Mutations in an antibody Fv modelled against a HicB family antitoxin

Target, a bacterial type II toxin-antitoxin system HicB family antitoxin: MRYPIAIEPGTDGSAYGVIVPDLPGCFSAGNTLDEAVANAEEAILLFLEDAIEEGTMPPAASTLEALRSRADFSGWTWALANVDLAKLSTKAVRVNITVPDRLLTAIDSYAERHGETRSGFLTRAAMEAMRAA

Starting antibody Fv: VH: EVKLVESGPELKKPGETVKISCKASGFTSTYDVINWVKQAPGKGLKWMGWIDIEYGEPTYADDFKGRFAFSLETSASTAYLQINNLKNEDTATYFCARFAPSGAMEEYWGQGTTLTVSS VL: DIVMTQAPATLSVTPGDRVSLSCRASQSVHSRLYWYQQKSHESPRLLLKYVNILDSGIPSRFSGSGSGSDFTLTINSVEPEDVGMYYCQNIVKPPRTFGGGTKLEIK

The heavy chain covers target strand residues Ile19 and Phe27 and nearby loops bearing Glu8, Pro24 and Trp76. The light chain meets the target strand at Ser28 and Ala29, and a helix displaying Leu46 among the acidic Glu42, Asp50 and Glu53. All structures and binding outcomes here are computed predictions, not measurements.

Numbering is sequential along each chain and follows no antibody scheme. Binder residues are marked heavy or light, and unmarked residues belong to the target. Each variant is made from and compared with the reference, the best design so far.

The first mutation, heavy Pro101Glu, replaces a CDR-H3 proline resting against Ile19 and Trp76. With this change, engagement of the target will likely be impaired. The variant has no reliable modelled placement, but a carboxylate plausibly suits this hydrophobic patch poorly, and losing proline may loosen the loop.

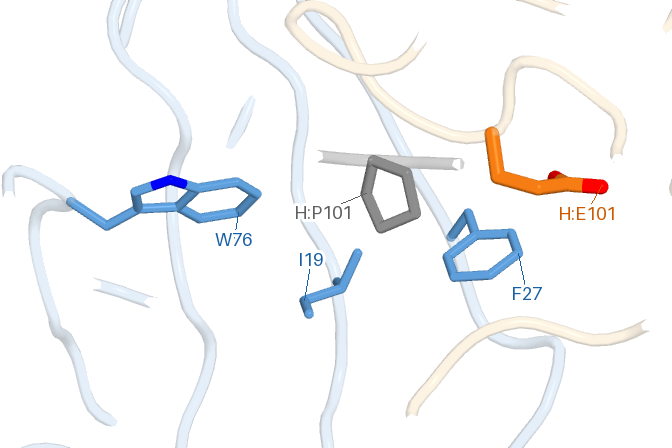
Heavy Pro101Glu is overlaid on the reference pose near Ile19, Phe27 and Trp76, with the old side chain gray, the new one orange and target residues blue. Only one of the repeated predictions is pictured each time, with dashes for its possible hydrogen bonds; the text goes by what most predictions agree on, which may be fewer bonds.

Heavy Phe99Tyr with light Arg32Lys/Tyr50Arg alters both chains. Heavy Phe99 lies against Phe27, light Arg32 forms a salt bridge with Glu42, and light Tyr50 covers Ser28 and Ala29. In the prediction, the combination appears to compromise binding severely. No dependable pose emerges, so the loss cannot be traced to any one mutation or contact.

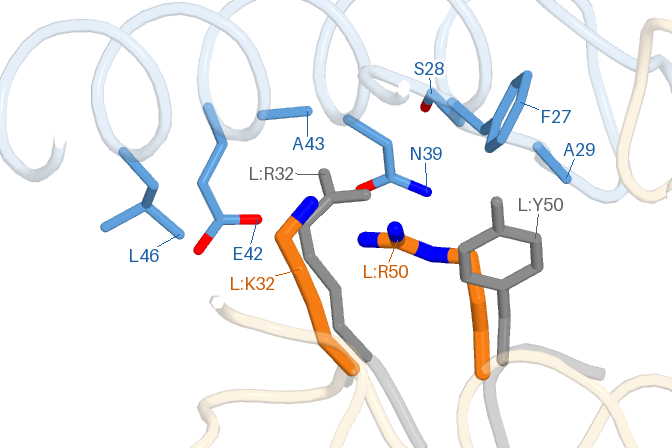
Light Arg32Lys/Tyr50Arg is shown with Ser28, Ala29, Glu42 and Leu46.

In heavy Thr28His/Asp32Val with light Ile53Ser, the original threonine grazes Asp72, the aspartate contacts Phe27, and the isoleucine lies along Ala29, Gly30 and Asn31. Against the reference, this variant loses heavily on predicted affinity. Its placement is uncertain. Serine may give up useful nonpolar contact with the strand, although either heavy mutation could also be responsible.

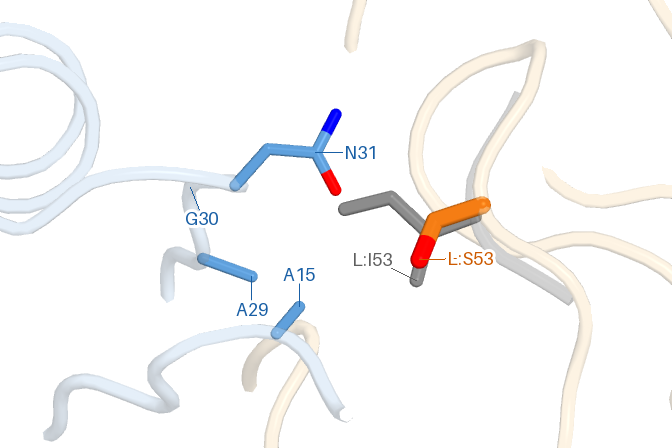
Light Ile53Ser is overlaid on the reference pose beside Ala15, Ala29, Gly30 and Asn31.

Heavy Ser29Pro/Tyr55Leu/Gly103Ala changes a serine that brushes Asp72, a tyrosine against Pro24, and a glycine whose backbone hydrogen-bonds to Glu8. Together these mutations yield a binder predicted to be looser. The new contacts cannot be read with confidence, but restricting the backbone with proline or by removing glycine is one possible cause.

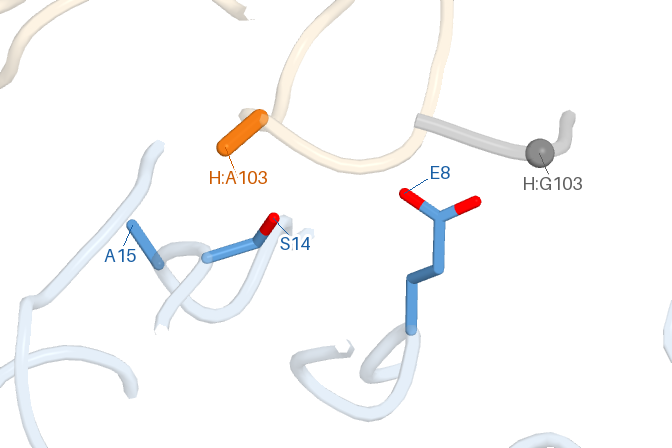
Heavy Gly103Ala is overlaid on the reference pose near Glu8, Ser14 and Ala15.

Heavy Tyr31Pro/Asp52Trp comes with light Asn52Phe. The tyrosine touches Ile19, Pro21 and Phe73 and hydrogen-bonds to Arg70, the aspartate meets Pro24, and the asparagine skims Asn31. The computed result: essentially no change in binding, and the reference stays. The proline keeps the nonpolar contacts, the tryptophan spans Pro24 and Pro59, and the phenylalanine finds no steady partner. Heavy positions 30 and 31 both lose their hydrogen bonds to Arg70, a cost that the added packing may offset.

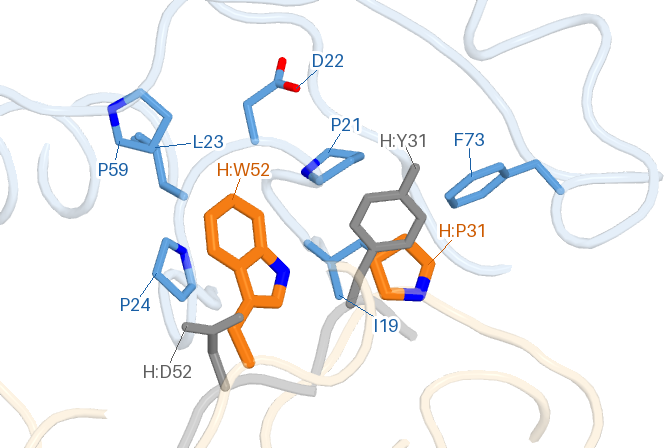
Heavy Tyr31Pro/Asp52Trp is shown with Ile19, Pro21, Pro24, Pro59 and Phe73.

Heavy Ser102Thr adds a methyl group to a CDR-H3 residue in marginal contact with Glu8 and Trp76. This variant is expected to bind much like the reference and is not kept. Threonine makes the same faint contacts, so the methyl probably has little to engage.

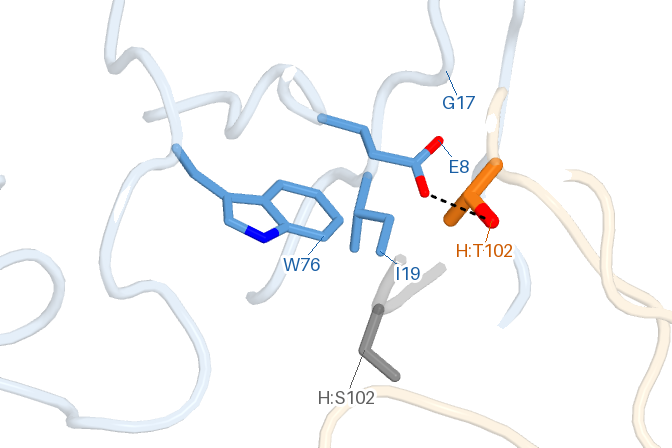
Heavy Ser102Thr is shown near Glu8 and Trp76, with the reference overlaid on the variant's pose.

Heavy Thr30Pro replaces a CDR-H1 threonine that hydrogen-bonds to Arg70. If the binder takes on this mutation, its engagement is predicted to be enhanced, and the variant becomes the reference. Proline only grazes Arg70 and Ala71, so its own contacts do not explain the gain. It may favor a useful loop shape, as neighboring heavy Tyr31 now hydrogen-bonds to the Leu67 backbone.

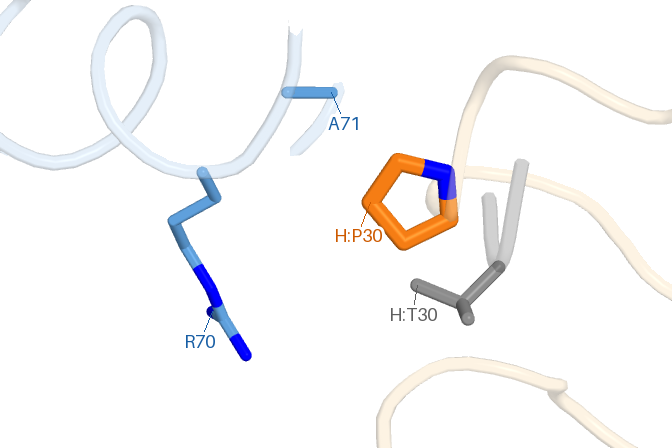
Heavy Thr30Pro is shown beside Arg70 and Ala71.

Light Lys93Arg exchanges a CDR-L3 lysine that touches Asp50 and forms a salt bridge with Glu53. In the model it appears neutral, and it is not carried forward. Arginine stays against Asp50 without the Glu53 bridge. Retaining a positive charge near the acidic helix may be enough to break even.

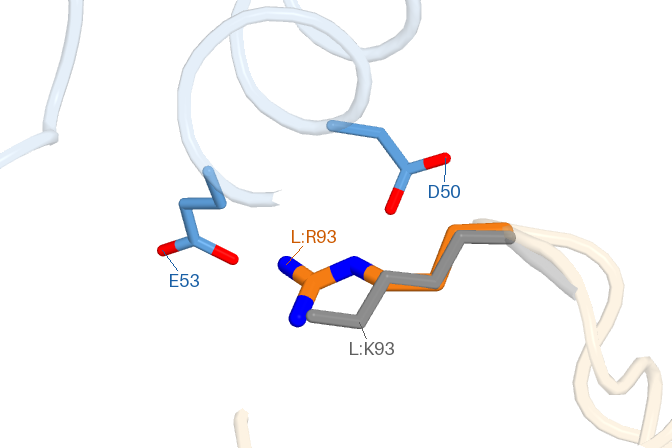
Light Lys93Arg is shown with Asp50 and Glu53.

Heavy Tyr31Leu/Asp52Glu/Phe99Tyr affects the tyrosine nestled among Ile19, Pro21, Leu67, Arg70 and Phe73, the aspartate on Pro24, and the phenylalanine on Phe27. Against the reference, it loses on computed affinity. Leucine retains only Ile19 and Pro21, glutamate still meets Pro24, and the new tyrosine has no stable contact. Heavy Pro30 reaches Asp72, but heavy Val33 and light Arg96 let go of Gly25. Reduced aromatic packing is a plausible cause, though no single mutation is isolated.

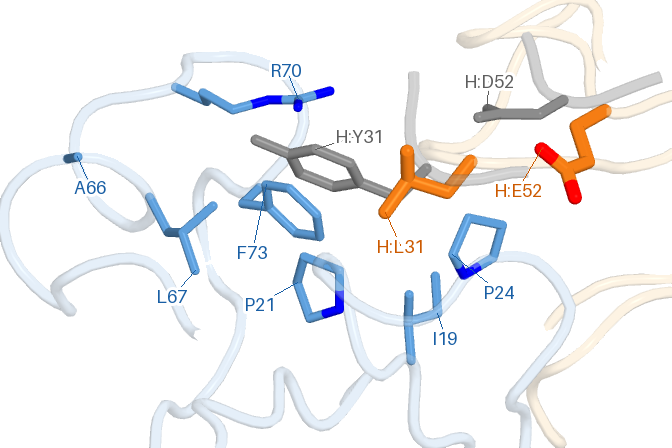
Heavy Tyr31Leu/Asp52Glu is shown with Ile19, Pro21, Pro24, Leu67, Arg70 and Phe73.

Heavy Asp32Ser shortens a residue that only skims Phe27 in the current reference. Applied alone, it yields a looser predicted binder. Serine skims Phe27 too, while adjacent heavy Val33 loses contact with Gly25. The aspartate may help position CDR-H1, which would also fit the loss in the variant carrying valine here.

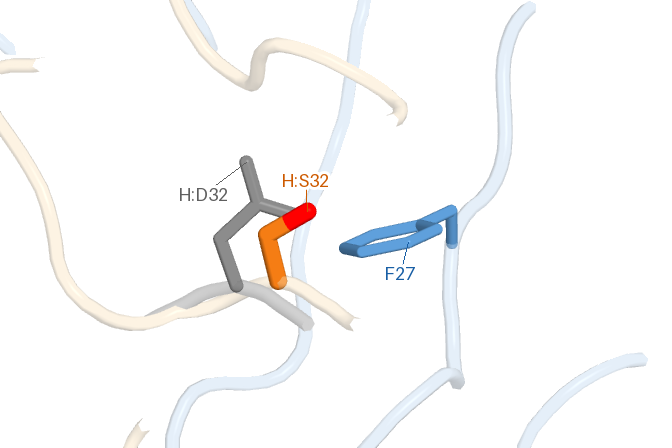
Heavy Asp32Ser is shown beside Phe27.

Heavy Ser29Trp/Met105Asn is combined with light Lys93Arg. In the reference, the serine brushes Ile19 and Phe73, the methionine rests on Glu8, and the lysine engages Asp50 and Glu53. The prediction: a worse binder. Tryptophan reaches Trp76 and arginine pairs with Asp50, but asparagine scarcely meets Glu8, and heavy Val33 trades Gly25 for Phe27. Since the arginine alone is neutral, the cost probably involves one or both heavy mutations.

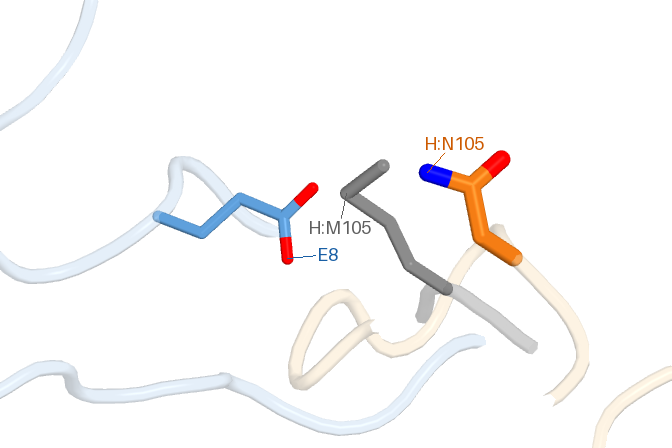
Heavy Met105Asn is shown beside Glu8.

Heavy Phe99Glu puts an acid in place of the ring contacting Phe27. This variant is modelled to bind the target more loosely. Glutamate still touches Phe27 and heavy Tyr55 gains contact with Pro24, but light Tyr50 and light Arg96 lose hydrogen bonds to the backbones of Phe27 and Gly25, respectively. Together with the losing variants that carry tyrosine here, this suggests a preference for a wholly nonpolar ring.

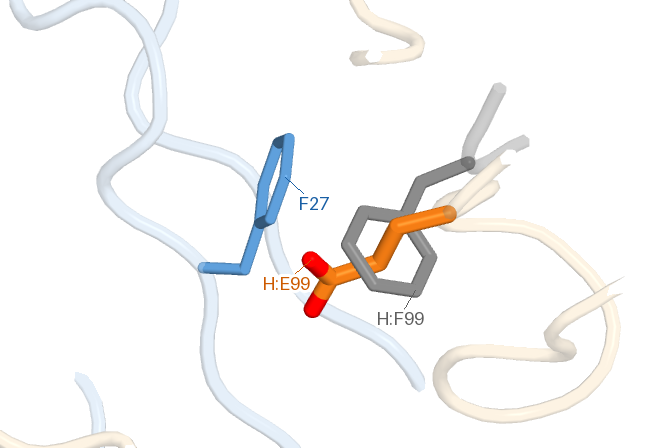
Heavy Phe99Glu is shown with Phe27.

Light Ser31Asn changes a CDR-L1 residue with no consistent target contact. With asparagine here, engagement is expected to be impaired. The new side chain just reaches Asn39 and Glu42, while light Arg32 loses a hydrogen bond to the Phe27 backbone. The larger residue may nudge its neighbor out of position.

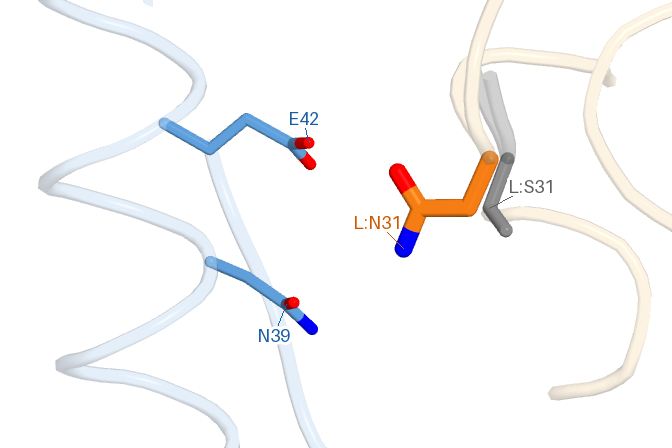
Light Ser31Asn is shown near Asn39 and Glu42.

Light Tyr50Phe/Lys93Arg/Pro94Arg replaces the tyrosine that covers Ser28 and Ala29 and hydrogen-bonds to the Phe27 backbone, the lysine paired with Glu53, and a proline grazing Asp50. In the prediction, it appears to boost binding, and it becomes the reference. Phenylalanine lies along Phe27, Ser28 and Ala29. Light Arg93 forms salt bridges with Glu49 and Glu53 and hydrogen-bonds to the Leu46 backbone. Light Arg94 touches Glu54 and holds Asp50 through a salt bridge and a backbone hydrogen bond. Better charge matching with the helix is a likely reason, but the contributions cannot be separated, and light Lys93Arg alone gives no gain.

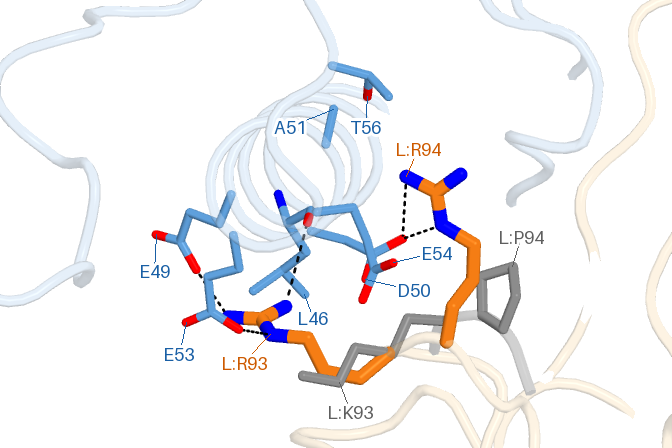
Light Lys93Arg/Pro94Arg is shown with Leu46, Glu49, Asp50, Glu53 and Glu54.

The best design overall carries heavy Thr30Pro and light Tyr50Phe/Lys93Arg/Pro94Arg. It is predicted to bind far better than the starting Fv, with moderate confidence in the modelled interface.

Final antibody Fv: VH: EVKLVESGPELKKPGETVKISCKASGFTSPYDVINWVKQAPGKGLKWMGWIDIEYGEPTYADDFKGRFAFSLETSASTAYLQINNLKNEDTATYFCARFAPSGAMEEYWGQGTTLTVSS VL: DIVMTQAPATLSVTPGDRVSLSCRASQSVHSRLYWYQQKSHESPRLLLKFVNILDSGIPSRFSGSGSGSDFTLTINSVEPEDVGMYYCQNIVRRPRTFGGGTKLEIK

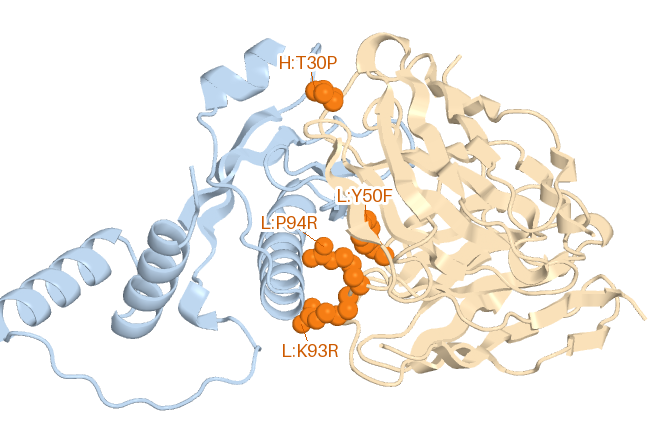
The whole final complex is shown with the target pale blue, the binder pale orange and the side chains that differ from the start as orange spheres.

Against this target, the predictions favor a nonpolar center flanked by positive charge facing the acidic helix. The center uses heavy Phe99 on Phe27, heavy Pro101 on Trp76, heavy Met105 on Ile19, and light Phe50 and light Ile53 around Ala29, while the backbone of heavy residues 103 to 105 hydrogen-bonds to Glu8. Arginines at light 93 and 94 supply the charge and are favored as a set with light Phe50. In CDR-H1, proline is preferred at heavy 30 and aspartate at heavy 32, despite little direct contact. Heavy Tyr31 packs broadly, though proline is tolerated there in one combination. The predictions argue against acidic residues at heavy 99 or 101, serine at heavy 32, and asparagine at light 31.